The starting design is a nanobody (VHH) of 113 residues, set against a DM2 domain-containing protein from Limnohabitans sp. 2KL-51. All structures and binding effects described here come from prediction, and none has been measured.

Target sequence: MDGNSRLLIPSIPLSLVVGEMPLTRIEVVSKIWTYVKKHDLQDKTDRRCIISDNKLFAIFGKPKVTMFEMAGLIGKHLK

Starting nanobody: QVQLQESGGGLVQPGGSLRLSCAASGTIFGMNLLGWYRQAPGKERELVASIMFGDSPDYAESVEGRFTISRDNVKNTLYLQMNSLKPEDTAMYYCRDFIENSWGQGTQVTVSS

Residues are numbered sequentially along each chain, without an antibody numbering scheme. In CDR1, the binder's Phe29 rests against the target's Arg47, Arg48 and Met67, and its Leu33 against the target's helical Ile26 and Val29. In CDR2, Met52 covers the target's Arg25, Ile26 and Val29, Phe53 meets the target's Met67 and Phe68, and Asp58 and Tyr59 hydrogen-bond to the target's N-terminal loop. In CDR3, Phe98 lies on the target's Ile26 and Ser30, Ile99 touches the target's Trp33, and Glu100 forms a salt bridge with the target's Lys37.

Each mutant is built from and compared with the reference, the best design up to that point.

## Mutant 1

Assuming the binder acquires F29E, M31Q, S50N and D55M, the complex is predicted to be much more stable. Binder residue 29 leaves the target's Arg47, Arg48 and Met67 to lie against Trp33, form a salt bridge with Lys37 and hydrogen-bond to Gln42. Also in CDR1, Gln31 only grazes the target's Met67.

In CDR2, Asn50 hydrogen-bonds to the target's Asn4 and sits more fully on Ile26. Met55 reaches the target's Arg25 and Ala71, where the aspartate had no steady partner. Charge pairing and added nonpolar contact plausibly both help, though no change is isolated. All four are carried into the new reference.

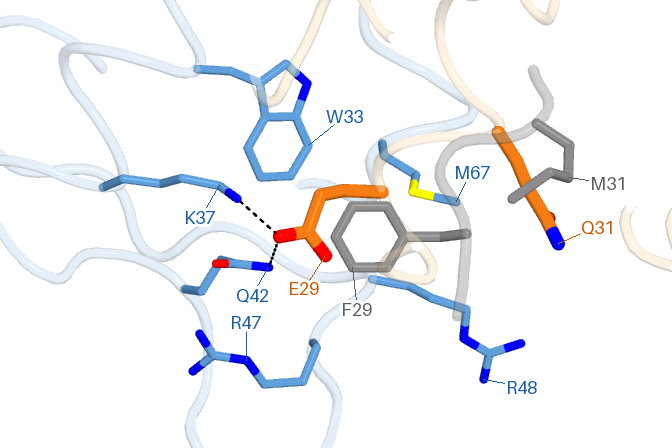
F29E and M31Q beside the target's Trp33, Lys37, Gln42, Arg47, Arg48 and Met67, with old side chains gray, new ones orange and target residues blue. Each close-up shows one of several predicted models, with close polar atoms joined by dashes; the discussion ignores those that don't recur across predictions.

## Mutant 2

For binding to the target, E29T is predicted to be strongly detrimental. Threonine still touches the target's Trp33 and picks up Met67, but the Lys37 salt bridge and Gln42 hydrogen bond disappear. This lone change suggests that the reach and charge of the binder's Glu29 matter, and the glutamate stays.

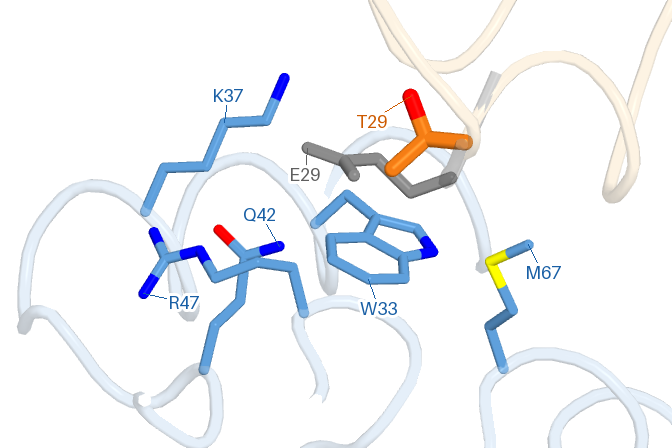
E29T with the target's Trp33, Lys37, Gln42, Arg47 and Met67.

## Mutant 3

The variant carrying I28M, P57D, D58N and F98Y shows a large computed loss of binding, and it cannot be placed reliably on the target. In the reference, the binder's Ile28 lies along the target's Arg47 and Arg48, Asp58 hydrogen-bonds to the target's N-terminal backbone, and Phe98 covers the target's Ile26. The binder's Pro57 has no steady partner but may restrain CDR2. The cause is unresolved, and nothing is kept.

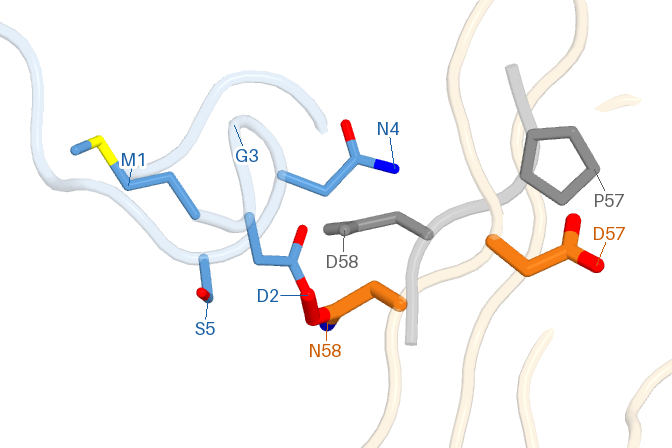
D58N and P57D near target residues Met1 to Ser5.

## Mutant 4

In the model, N32K renders the binder far less sticky toward the target, leaving no dependable binding geometry. The binder's Asn32, in CDR1, only brushes the target's Val29, Trp33, Met67 and Met70. A long, charged lysine probably fits poorly among these hydrophobic side chains, so even a lightly contacting position can be restrictive. Asn32 is retained.

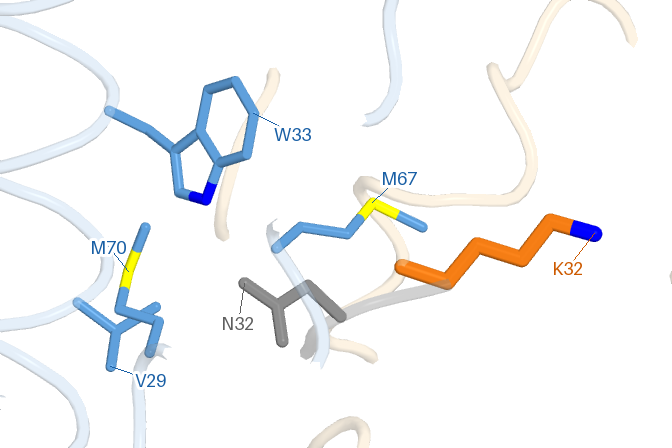
N32K overlaid on the reference pose, with the target's Val29, Trp33, Met67 and Met70.

## Mutant 5

Modelling N50D, P57D, Y59I and N101F suggests much poorer binding, with no trustworthy placement. Of the original binder residues, only Asn50 is well engaged, hydrogen-bonding to the target's Asn4 and resting on Ile26. A carboxylate may be unwelcome beside that isoleucine, but the other changes could also be responsible. The reference stands.

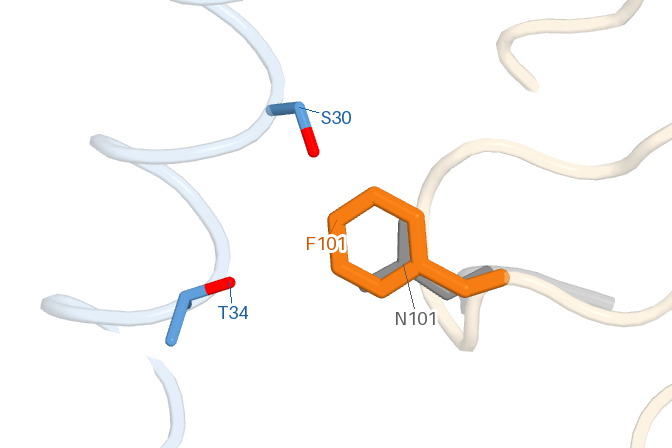
N101F overlaid on the reference pose, near the target's Ser30 and Thr34.

## Mutant 6

With I28Q, N50H and N101S, the complex is expected to be less stable. The binder's Gln28 gives up the isoleucine's contact with the target's Arg47 and Arg48. His50 stays on the target's Ile26 but loses the hydrogen bond to Asn4, while Ser101 merely skims the target's Thr34. These losses at the two sides of the interface may explain the decline, and the changes are dropped.

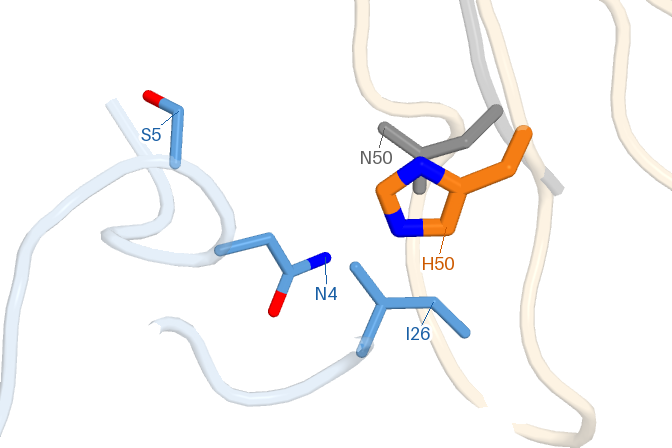
N50H with the target's Asn4, Ser5 and Ile26.

## Mutant 7

Together, I28V, L33Y and M52F are predicted to be highly detrimental, and the binder's position becomes uncertain. Its Leu33 and Met52 both sit on the target's Ile26 and Val29 in the reference. Larger, stiffer aromatic rings may overcrowd this shared patch, although the shorter residue 28 could contribute. None is adopted.

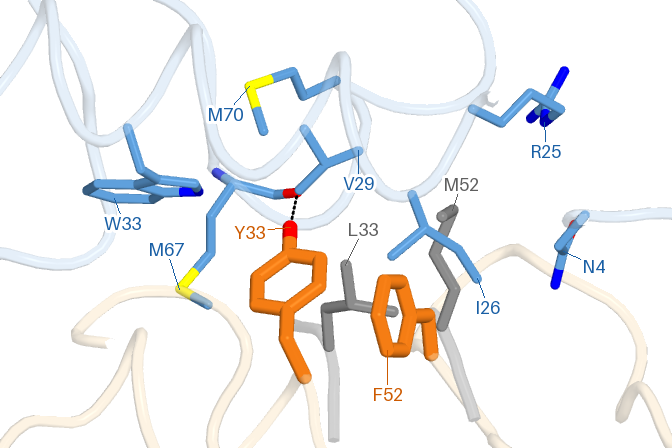
M52F and L33Y with the target's Asn4, Arg25, Ile26, Val29, Trp33, Met67 and Met70.

## Mutant 8

For the D58G, Y59F and N101L variant, the computed result is a gain in binding over the reference. The binder's Gly58 forfeits the aspartate's hydrogen bonds to the backbone of the target's Asn4 and Ser5. Phe59 lightly touches those target residues, and Leu101 in CDR3 lightly touches the target's Ser30.

Elsewhere, the binder's Glu29 and Asn32 settle against the target's Met67, and Phe98 against Ser30, while contacts with the target's Arg47 and Val29 lapse. The contacts do not clearly explain the gain, which may reflect a small reseating of the loops. This mutant becomes the reference.

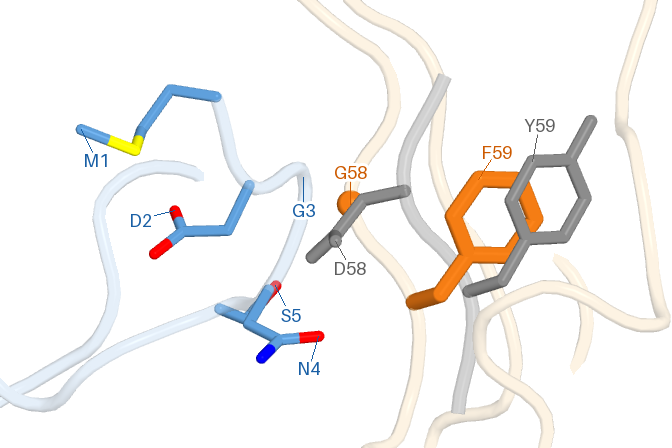
D58G and Y59F beside target residues Met1 to Ser5.

## Mutant 9

L33F, P57Y and F59L leave the binder much less sticky in the prediction, without a credible bound arrangement. The binder's Leu33 lies on the target's Ile26, whereas Pro57 and Phe59 make little or no contact. Crowding by an aromatic residue 33 would agree with mutant 7, but that change is again not isolated. The reference is unchanged.

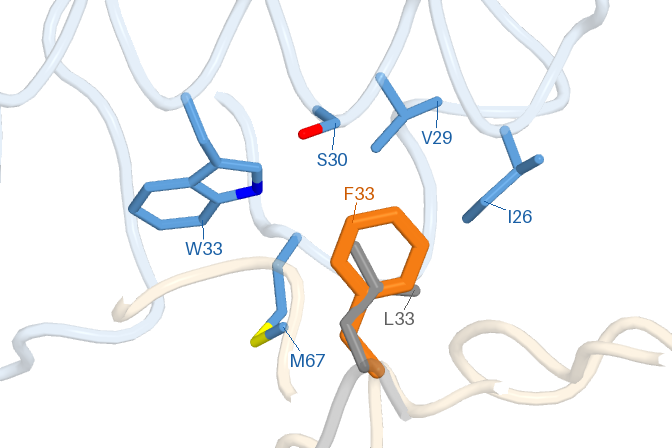
L33F overlaid on the reference pose, with the target's Ile26, Val29, Ser30, Trp33 and Met67.

## Mutant 10

Evaluating E29H, N50D, F53M and F59I points to far poorer predicted binding, and no reliable complex emerges. The set removes the binder's carboxylate facing the target's Lys37, puts a charge where Asn50 meets the target's Ile26, and replaces the ring resting on the target's Phe68. Any of these could be costly, and the set is discarded.

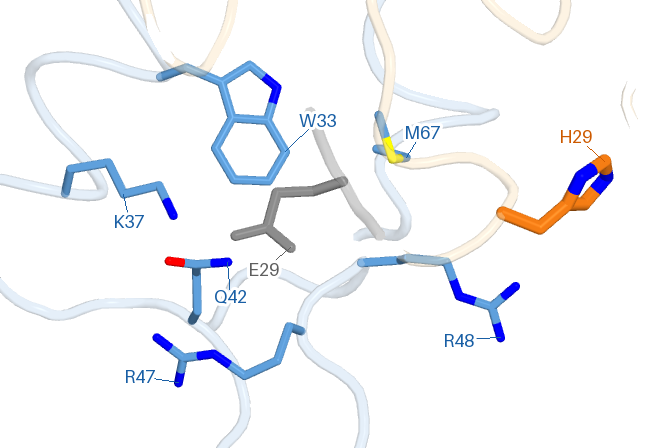
E29H overlaid on the reference pose, with the target's Trp33, Lys37, Gln42, Arg47, Arg48 and Met67.

## Mutant 11

Should the binder take on N32Y, L33Y, G58L and L101F, the modelled complex is far less stable and its geometry unresolved. Every change adds bulk. The binder's Asn32 already lies against the target's Met67 and Phe68, and its Leu33 against Ile26, so adjacent tyrosines may simply lack room. None is carried forward.

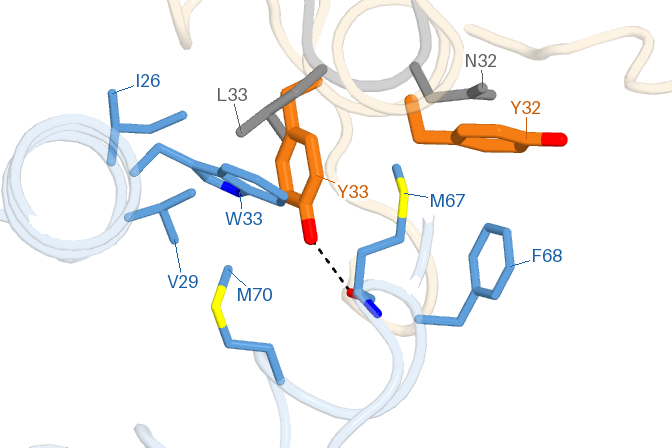
L33Y and N32Y with the target's Ile26, Val29, Trp33, Met67, Phe68 and Met70.

## Mutant 12

The combination of E29A, F53D and F59Y is computed to harm binding severely, and no convincing pose is found. Alanine cannot supply the bonds that the binder's Glu29 makes with the target's Lys37 and Gln42, and aspartate offers a charge to the target's hydrophobic Phe68. These seem likelier causes than restoring the binder's original Tyr59. The reference holds.

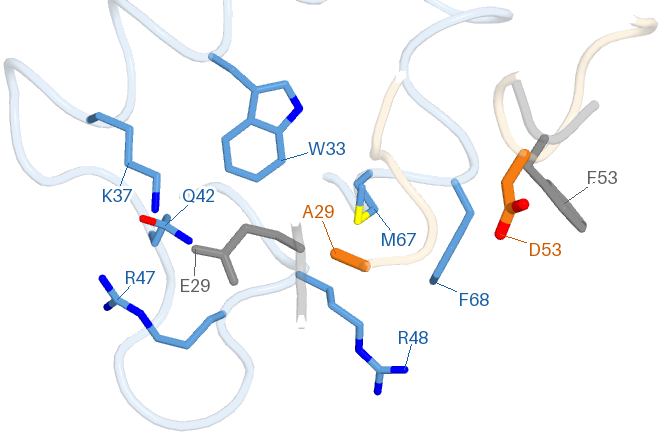
E29A and F53D overlaid on the reference pose, with the target's Trp33, Lys37, Gln42, Arg47, Arg48, Met67 and Phe68.

## Mutant 13

The I99V variant is predicted to bind better than the reference. This CDR3 residue lies on the target's Trp33 both before and after losing one carbon. The binder's Ile28 and Leu33 regain the target's Arg47 and Val29, respectively, and its Asn50 adds a hydrogen bond to the target's Asp2.

In exchange, the binder's Glu29, Met52 and Phe98 lose contact with the target's Met67, Val29 and Ser30, respectively. The smaller side chain perhaps lets the whole binder sit more comfortably. Val99 is carried into the new reference.

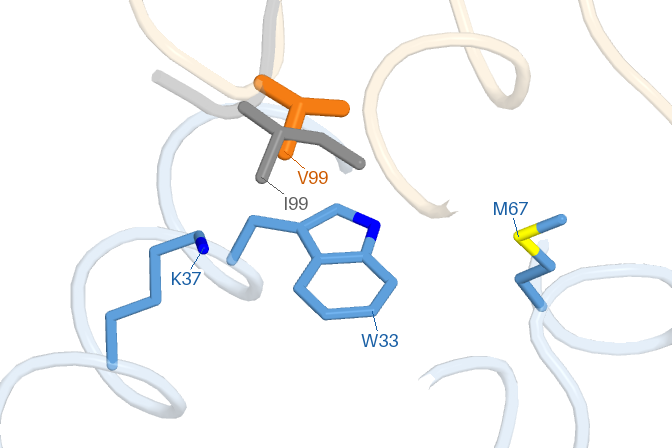
I99V with the target's Trp33, Lys37 and Met67.

## Mutant 14

M52L, F53E, G58K and F59L make the binder far less sticky in the model. The pose shifts, and none of these CDR2 residues holds a steady contact. The binder's residue 52 leaves the target's Asn4, Arg25 and Ile26, residue 53 leaves Met67 and Phe68, and Leu33 also detaches from Ile26 and Val29. Charging a hydrophobic anchor at binder position 53 is one plausible trigger. The changes are rejected.

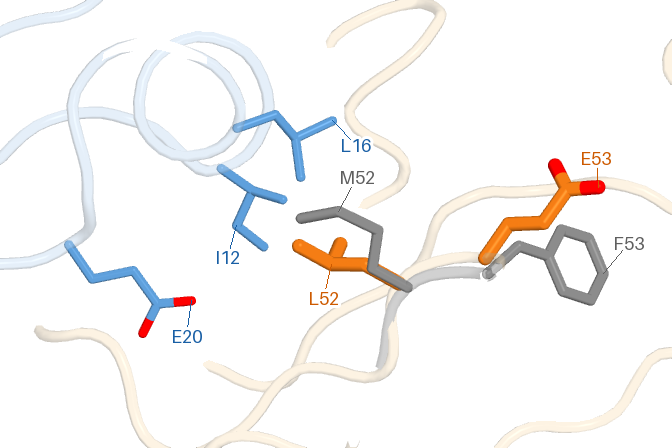
M52L and F53E, with the old binder overlaid on the new pose, near the target's Ile12, Leu16 and Glu20.

## Mutant 15

Calculations on N32A, N50Y, F98M and L101Y suggest much weaker binding, with no well-defined placement. The binder's Asn50, hydrogen-bonded to the target's Asp2 and Asn4, shares the target's Ile26 with Phe98. Tyrosine at 50 may be too large and methionine at 98 a poorer cover, while alanine at 32 offers less to the target's Met67. The effects cannot be separated, and none of the changes is kept.

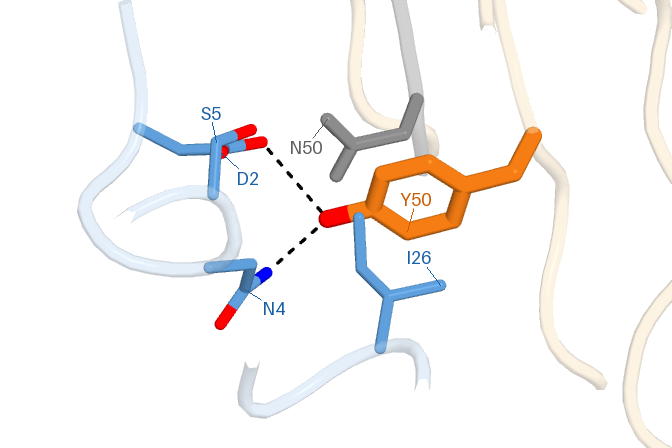
N50Y with the target's Asp2, Asn4, Ser5 and Ile26.

## Mutant 16

Given G54A, the complex is predicted to be much less stable. Either residue only grazes the target's Phe68, so direct contact does not explain the loss. However, the binder's Ser56 loses its backbone hydrogen bond to the target's Asn4, and Asn50 loses its bond to the target's Asp2. Glycine may permit a CDR2 backbone shape that alanine strains, and Gly54 stays.

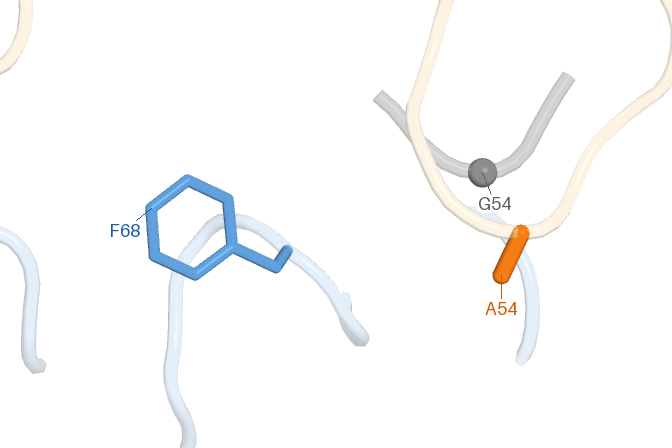
G54A beside the target's Phe68.

## Mutant 17

For binding, I28W, E29D, N50V and F59N are expected to be very unfavorable, and the binder's placement is left in doubt. Aspartate keeps the charge of the binder's Glu29 but may be too short to reach the target's Lys37 and Gln42. Valine cannot reproduce the side-chain hydrogen bonds of the binder's Asn50, and tryptophan adds bulk beside the target's Arg47 and Arg48. No single cause is established, and the reference remains.

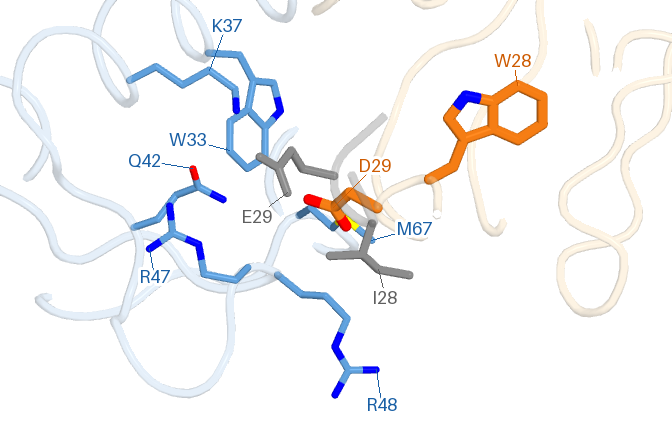
E29D and I28W overlaid on the reference pose, with the target's Trp33, Lys37, Gln42, Arg47, Arg48 and Met67.

## Mutant 18

For the F53G variant, the prediction is a large loss of binding relative to the reference. The binder's Phe53 lies against the target's Met67 and Phe68, whereas glycine only skims Phe68 and Ala71. The hydrogen bonds from the binder's Asn50 to the target's Asp2, and from its Ser56 to the target's Asn4, also vanish. The ring appears both to cover a hydrophobic patch and to position CDR2, and it is retained.

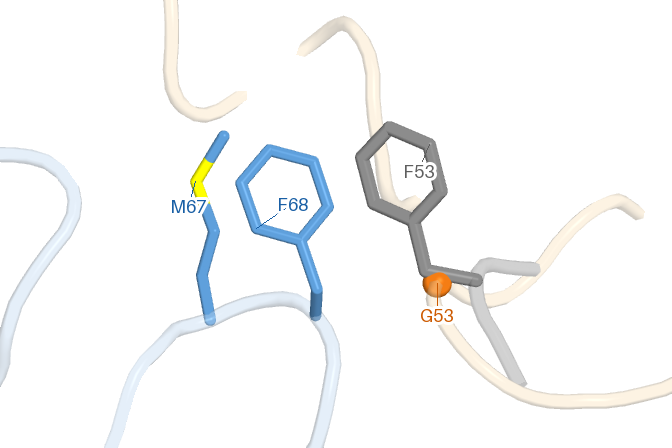
F53G with the target's Met67 and Phe68.

## Final design and target preferences

The best design overall is mutant 13, which carries F29E, M31Q, S50N, D55M, D58G, Y59F, I99V and N101L. It is predicted to bind far better than the starting design, and its interface is modelled with confidence.

Final nanobody: QVQLQESGGGLVQPGGSLRLSCAASGTIEGQNLLGWYRQAPGKERELVANIMFGMSPGFAESVEGRFTISRDNVKNTLYLQMNSLKPEDTAMYYCRDFVELSWGQGTQVTVSS

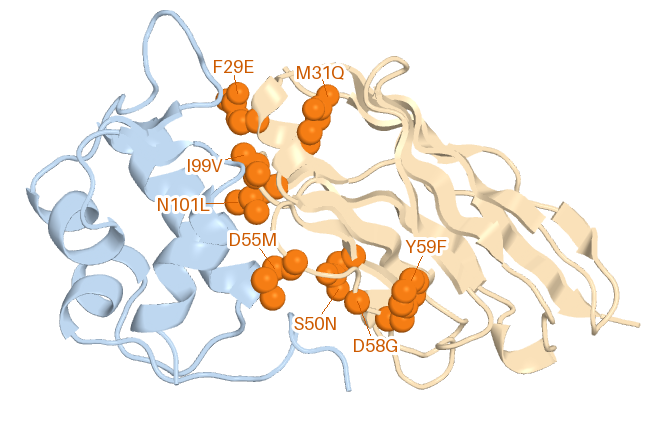
The final complex, with the target pale blue, the binder pale orange and side chains that differ from the start as orange spheres.

The predictions favor a closely fitted hydrophobic center with polar anchors around it. The binder's Leu33, Met52 and Phe98 gather on the target's Ile26, its Phe53 covers the target's Met67 and Phe68, and valine suits binder position 99 better than isoleucine against the target's Trp33. At the edges, the binder's Ile28 and Met55 lie along target arginines.

The target's Lys37 pairs with the binder's Glu29 and Glu100, with Glu29 also reaching the target's Gln42. The target's N-terminal Asp2 and Asn4 take hydrogen bonds from the binder's Asn50, with support from the Ser56 backbone.

Single changes give the firmest guidance on the binder, favoring glutamate at 29, valine at 99, a ring at 53 and glycine at 54, and arguing against lysine at 32. Combined changes suggest, less firmly, avoiding aromatics at 32, 33 and 52, charge at 53, and replacement of Asn50 or Pro57.